Substitutions in a nanobody designed against a bacterial decarboxylase

The target was 2-oxo-4-hydroxy-4-carboxy-5-ureidoimidazoline decarboxylase from Sporolactobacillus laevolacticus.

Target sequence: MKLETLNAAATEKFVQLLDGIFEHSPWIVAETAKLKPFSSVDELFGAMESVVTSATHEQKATLINAHPRLGSAGKMTKNSTGEQQGAGLRNLEEEEAAAFSELNAEYEKTFDFPFIMAVRGKTKSEIYAVMKTRLSNAKKDEFETAIEEILQIAHFRLDDLLQAGDK

Starting nanobody, numbered sequentially along the chain: QVQLVESGGGLVQPGGSLRLSCVASGFTVSSYDMNWFRQAPGKEREFVAGVFSRGGLKYYADSVKGRFTVSRDDAKNTVYLQMNSLKPEDTGVYYCKRDPSSSYGELWGQGTQVTVSS

The predicted pose of the binder on its target:
Amino acid sequence: MKLETLNAAATEKFVQLLDGIFEHSPWIVAETAKLKPFSSVDELFGAMESVVTSATHEQKATLINAHPRLGSAGKMTKNSTGEQQGAGLRNLEEEEAAAFSELNAEYEKTFDFPFIMAVRGKTKSEIYAVMKTRLSNAKKDEFETAIEEILQIAHFRLDDLLQAGDK
Amino acid sequence: QVQLVESGGGLVQPGGSLRLSCVASGFTVSSYDMNWFRQAPGKEREFVAGVFSRGGLKYYADSVKGRFTVSRDDAKNTVYLQMNSLKPEDTGVYYCKRDPSSSYGELWGQGTQVTVSS
């Protein structure tokens, strides 16, 4: 998709075209649409980032809780499925799946929200090590880390969407 | 040109130590999550250790935790792996990896051989 297409779109179409950038959170792209036009992909992402970082704690918590658990067999969006497949998280061995399930449960018990990580280009052993390490973080710091990871996920998805239309 | 160059590998006895270096060119290491992987003959590459770009949080595979230390020297644009209490199981080619960012794909070095044997 070309950036010019997004700049030319009315708000409803803009939101539709950017569906799936943020998990079940169309309000982010709706607010971003008010900041058109964008001169670059970086400017567009910066506007999205500003919307998210300026949101209330409740809005941020809702955004975090909209994400699927890593290594789960549960329902998720097409984008989340592809990302986890690329990291090997959809075809875990039984012992690996149990280890990820245990860490997810412990993380959610500790922090009261799901573990979020941008997994593109990462291996399952790397992801596992990061999960274990982040369990030791303060809850406030971990909440901010989750938001930063969501923004990284969104940035990857946005680049993919706009590169597919580039040329 | 963007690249990673590992060095510091060699032959060492069990219980010995080595320090690996990964020098980056064409980008700033502190802007990326940086990792060490290793590959023994006939095995898949496996994660060893890494350091987050933001905050510098360090993370390790269970098999090396307490024996290896990853670090980053931003002034030298270099990532290090200090390997202590080496075991024959640590033998392999050690690779430096820059994890992908939104703007750039992943990058691998060419690797440095570490051999732990009596």

All structures and effects on binding described here were computed, not measured.

Trial 1. Phe52Asp, in CDR2, improved the modelled interface. The phenyl ring had rested against the target's Val130, whereas the aspartate made no lasting contact with the target. The ring was evidently dispensable, and a small polar side chain may have fitted more easily, though the contacts alone did not explain the gain. This variant became the baseline.

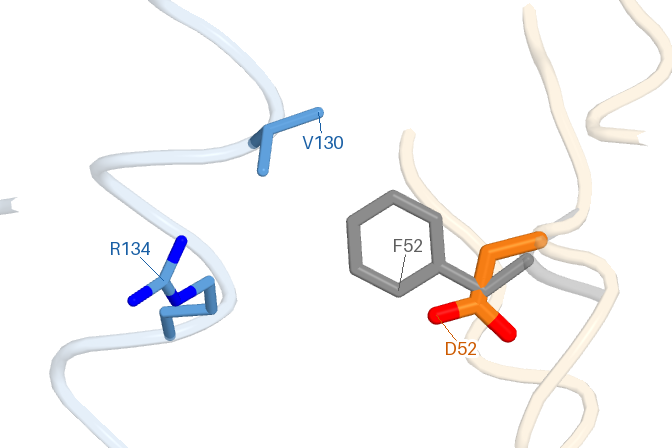
Phe52Asp beside target Val130 and Arg134, with the old side chain in gray, the new one in orange and target residues in blue. Each close-up shows one of several predicted models, with close polar atoms joined by dashes; some don't hold up in repeat predictions, and the text doesn't count them.

Trial 2. Pro100Glu, in CDR3, was predicted to weaken binding greatly. Proline had sat against Gly121 in a target loop; glutamate lay against the target's Arg120 and Phe156 instead. Elsewhere, binder Lys97 gained a salt bridge to target Glu126, and binder Tyr59 shifted from target Ala129 to Thr133. These contacts did not compensate, perhaps because proline's rigid ring had been holding CDR3 in shape.

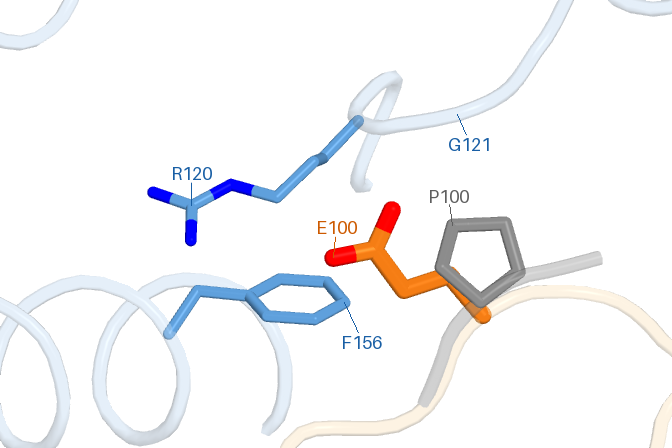
Pro100Glu with target Arg120, Gly121 and Phe156.

Trial 3. With Asp33Pro, in CDR1, the modelled interface deteriorated severely. The aspartate had formed a salt bridge with the target's Lys122, and the variant could not be placed reliably on the target. Proline removed the charge and also restricted the backbone, and either could have been responsible.

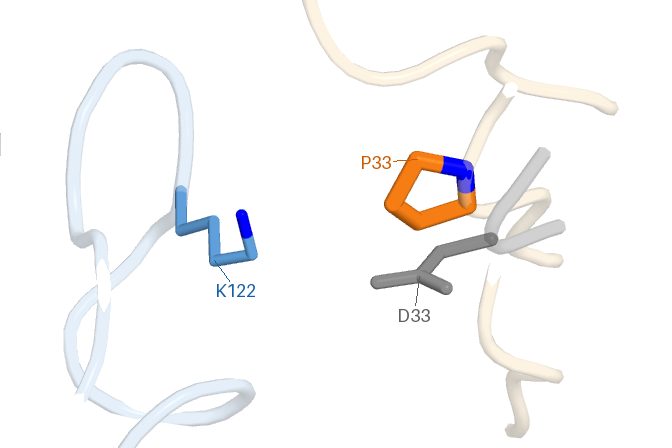
Asp33Pro with target Lys122.

Trial 4. Arg54Trp, in CDR2, was predicted to weaken binding sharply. Arginine had paired with Glu148 and Glu149, adjacent acids on a target helix, and with tryptophan no convincing binding mode emerged. A bulky neutral ring cannot form those salt bridges, so this acidic patch probably needed a positive partner.

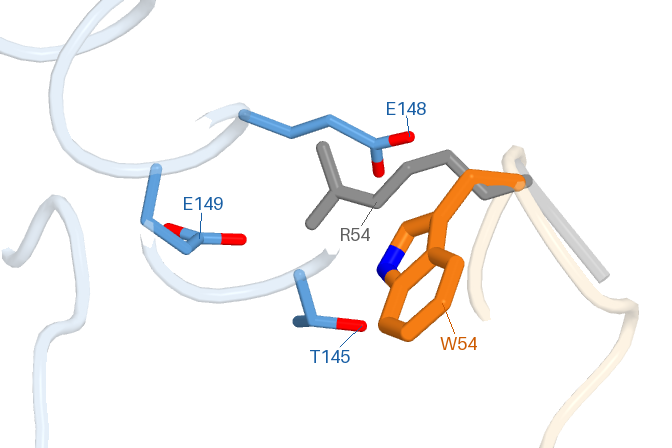
Arg54Trp, superimposed on the baseline pose, with target Thr145, Glu148 and Glu149.

Trial 5. Asn35His, in CDR1, caused a large deterioration of the modelled interface. Histidine preserved the asparagine's hydrogen bond to the target's Glu126 and also pressed against that residue. Binder Phe37 and Lys97 gained contacts with the same glutamate, the latter a salt bridge. The contacts therefore gave no clear explanation, although the larger ring may have crowded a site suited to a small amide.

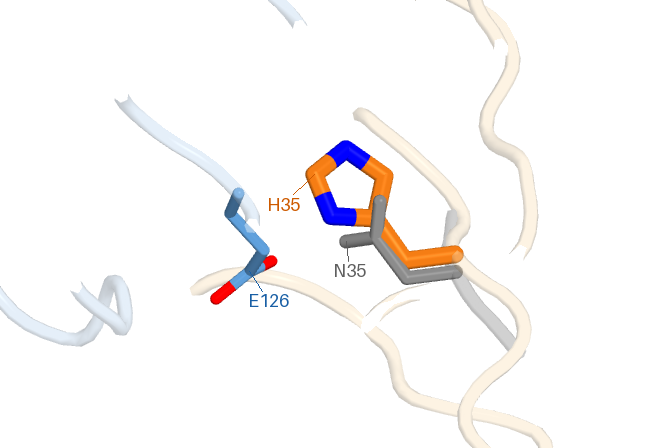
Asn35His with target Glu126.

Trial 6. Pro100Arg was predicted to weaken binding substantially. The proline's contact with target Gly121 gave way to one with target Arg120, bringing two positive charges together. Repulsion may have contributed, but since glutamate had also fared badly here, losing the proline was the more general explanation.

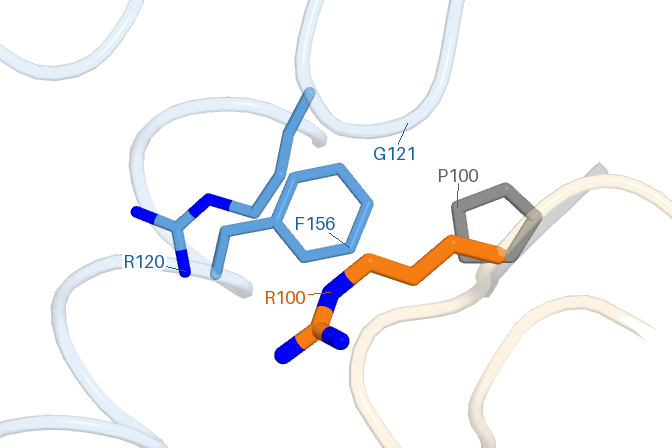
Pro100Arg with target Arg120, Gly121 and Phe156.

Trial 7. After Leu57Phe, in CDR2, the modelled interface deteriorated drastically. Leucine had lain against Thr133 on a target helix, while the phenylalanine variant had no dependable placement. Both side chains are hydrophobic, which suggested that size and shape mattered: a flat, rigid ring might not settle where a branched aliphatic group had.

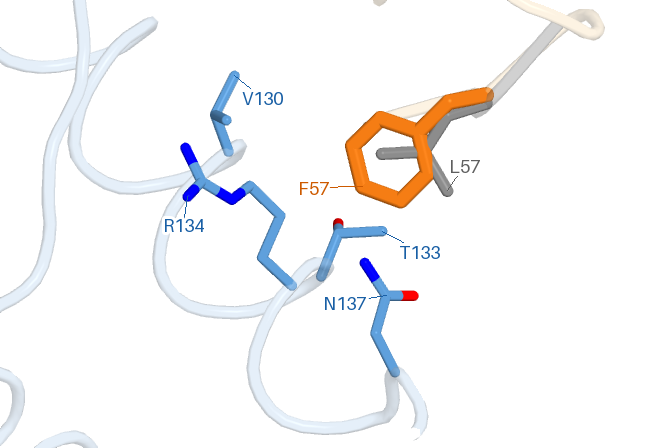
Leu57Phe, superimposed on the baseline pose, with target Val130, Thr133, Arg134 and Asn137.

Trial 8. Pro100His was predicted to make binding far weaker. In place of the complex in which proline met target Gly121, the model gave only an uncertain arrangement. Glycine has no side chain and lets a partner approach closely, and histidine probably supplied neither proline's compact fit nor its backbone restraint.

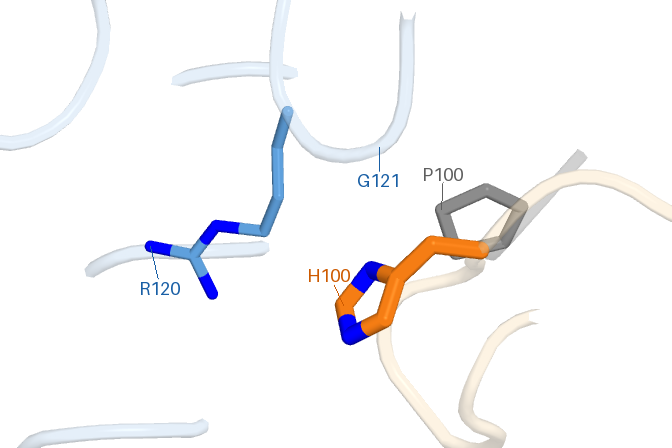
Pro100His with target Arg120 and Gly121.

Trial 9. Asp33Glu made the modelled interface deteriorate, though less than proline had at this position. The salt bridge to target Lys122 survived, but the longer side chain brought its carboxylate close to the target's Glu126. Binder Phe47 gained a backbone hydrogen bond to target Ser125, binder Asp62 leaned on target Lys132, and binder Tyr59 moved from target Ala129 to Thr133. Aspartate seemed to have the appropriate reach, meeting the lysine while staying clear of the neighbouring acid.

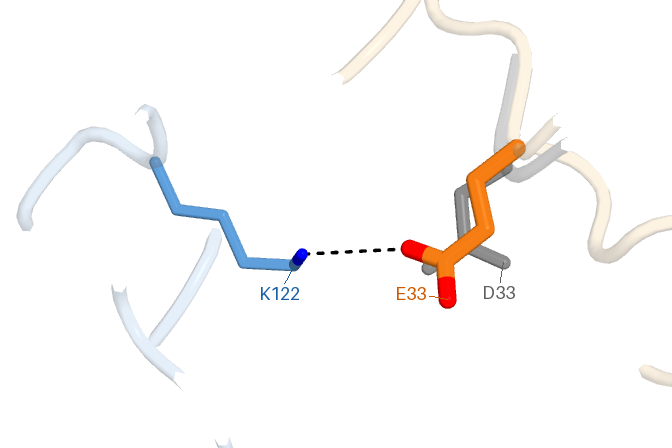
Asp33Glu with target Lys122.

Trial 10. For Lys97Tyr, at the base of CDR3, the prediction was a severe weakening of binding. Lysine had donated a hydrogen bond to the backbone of target Gly121, and the tyrosine variant found no well-defined position on the target. A stiff phenol was presumably a poor stand-in for a flexible chain that could deliver an amino group to the loop.

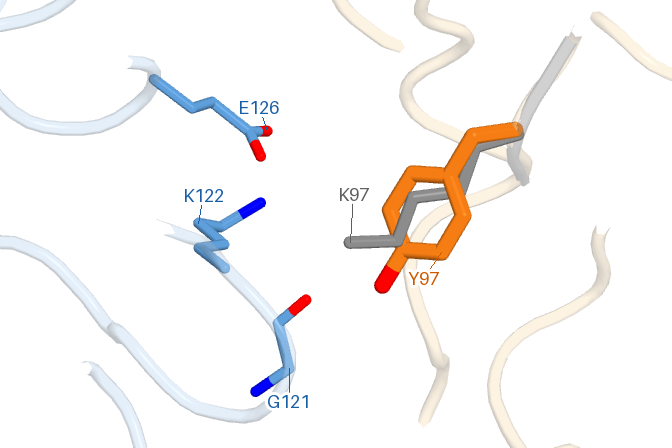
Lys97Tyr, superimposed on the baseline pose, with target Gly121, Lys122 and Glu126.

Trial 11. Leu57Trp led to a steep deterioration of the modelled interface. Where leucine had touched target Thr133, the indole reached to target Asn137 and Thr145. Binder Tyr59 again exchanged target Ala129 for Thr133, and binder Phe37 and Lys97 picked up contacts with target Glu126. Together with the phenylalanine result, this suggested that aromatic bulk did not fit the leucine's site, even when it found other partners.

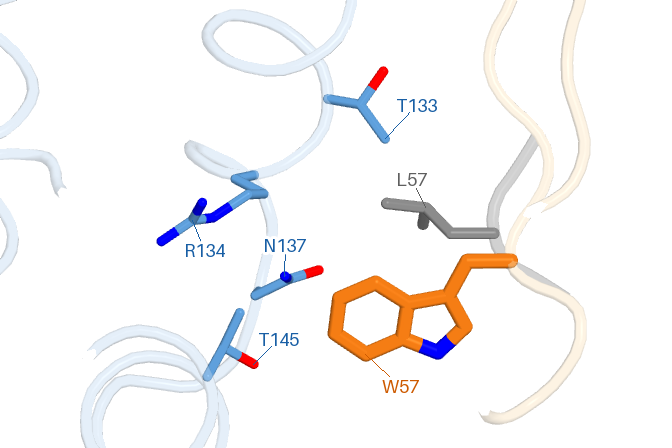
Leu57Trp with target Thr133, Arg134, Asn137 and Thr145.

Trial 12. Ser102Pro, in CDR3, was predicted to strengthen binding. Serine had hydrogen-bonded to target His155 and touched both that residue and Phe156. Proline gave up the hydrogen bond but lay against Gln152, His155 and Phe156, along one face of a target helix. Its nonpolar ring probably suited the aromatic surface and may also have stiffened the loop. It joined Asp52 in the baseline.

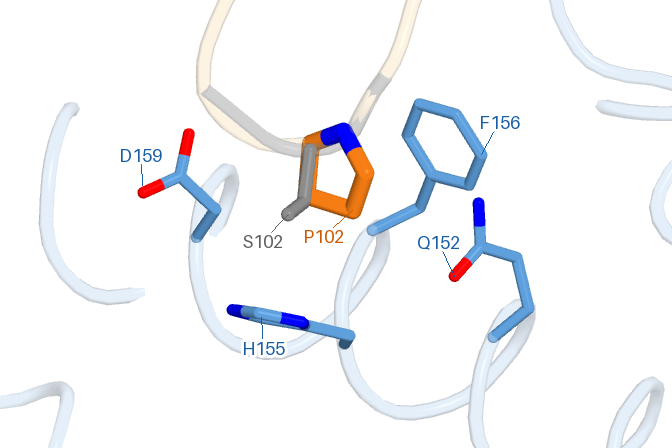
Ser102Pro with target Gln152, His155, Phe156 and Asp159.

Trial 13. With Pro102Glu, the modelled interface deteriorated badly. The proline's packing against target Gln152, His155 and Phe156 was not replaced by any credible binding arrangement. Unlike serine or proline, glutamate would put a long, charged side chain against this partly aromatic patch, near the target's Asp159, which was a plausible cause.

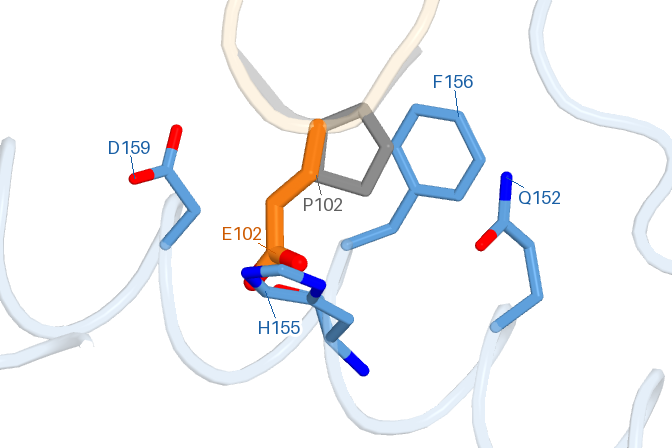
Pro102Glu, superimposed on the baseline pose, with target Gln152, His155, Phe156 and Asp159.

Trial 14. Pro100Thr was predicted to weaken binding considerably. Threonine touched target Arg120 and Phe156 but lost the proline's contact with Gly121, as glutamate had. That even a small neutral residue fared so poorly argued against bulk or charge as the sole problem and pointed to proline's particular geometry.

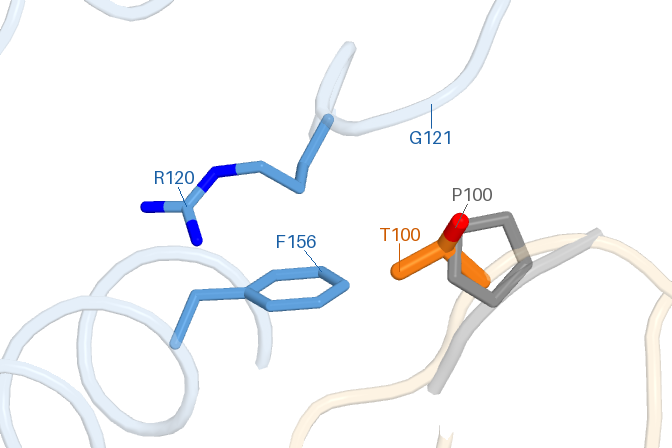
Pro100Thr with target Arg120, Gly121 and Phe156.

Trial 15. Pro100Trp produced a major deterioration of the modelled interface. Proline had fitted against target Gly121, but with the indole the nanobody could not be positioned with any certainty. Tryptophan could in principle stack on the nearby target arginine or phenylalanine, yet like the other replacements it lacked the ring closure that apparently set this part of the backbone.

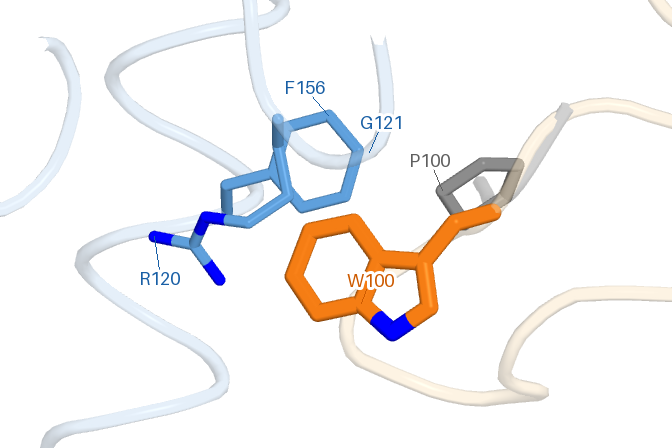
Pro100Trp, superimposed on the baseline pose, with target Arg120, Gly121 and Phe156.

Trial 16. Ser101Gln, in CDR3, improved the modelled interface. Serine had only grazed target Phe156, whereas the longer glutamine formed a hydrogen bond with target Gln152. Binder Pro102 traded its contact with Gln152 for one with target Asp159, and binder Ser103 gained backbone and side-chain hydrogen bonds to that aspartate. The substitution thus appeared to seat the neighbouring stretch of CDR3 better along the helix, and it was carried into the baseline.

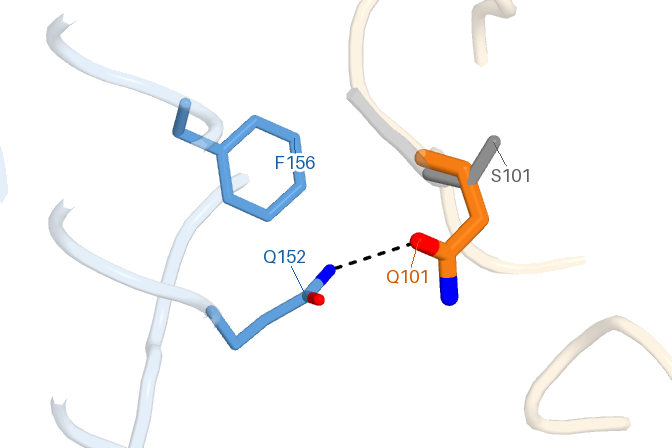
Ser101Gln with target Gln152 and Phe156.

Trial 17. Tyr104Ser, in CDR3, left predicted binding essentially unchanged. Neither side chain made a persistent contact with the target, although binder Ser103 lost a hydrogen bond to target Gln163. Neither the ring nor that bond appeared to contribute much, and the baseline kept its tyrosine.

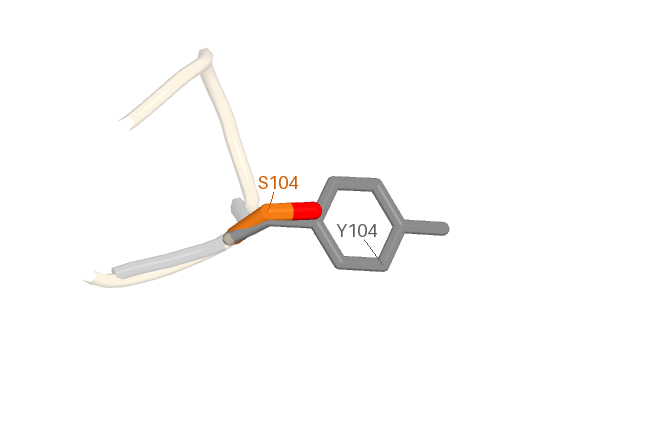
Tyr104Ser, with no target residue near enough to be shown.

The best design overall was that of trial 16, which combined Phe52Asp, Ser102Pro and Ser101Gln. Its interface was modelled with confidence and was greatly improved over that of the starting nanobody.

Final sequence: QVQLVESGGGLVQPGGSLRLSCVASGFTVSSYDMNWFRQAPGKEREFVAGVDSRGGLKYYADSVKGRFTVSRDDAKNTVYLQMNSLKPEDTGVYYCKRDPQPSYGELWGQGTQVTVSS

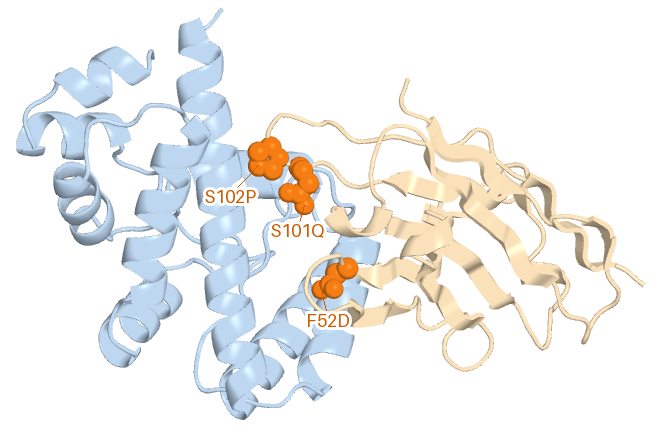
The final complex, with the target in pale blue, the nanobody in pale orange and the side chains that differ from the start as orange spheres.

Against this target, the predictions favored a closely fitted polar core around target residues 120 to 126. The binder needed a short acid at 33 for Lys122, a small amide at 35 for Glu126, lysine at 97 for the Gly121 backbone, and proline at 100 against Arg120 and Gly121. On the target helices, they favored a positive side chain at binder position 54 for Glu148 and Glu149, and aliphatic leucine at 57 against Thr133 and Arg134. Glutamine at 101 reached target Gln152, and proline at 102 covered target His155 and Phe156, with binder Ser103 hydrogen-bonding to target Asp159. At 52, aspartate was preferred to phenylalanine despite having no steady partner.

The final model also retained packing by binder Phe37, Phe47 and Tyr59, and salt bridges from binder Asp62 and Asp99 to target Lys132 and Lys122 respectively, but these positions were never varied. The predictions argued against replacing Pro100, lengthening or removing the acid at 33, putting glutamate at 102, and introducing aromatic rings at 35, 54, 57 or 97. Additional contacts were no guarantee of a better design, and fit appeared to matter more.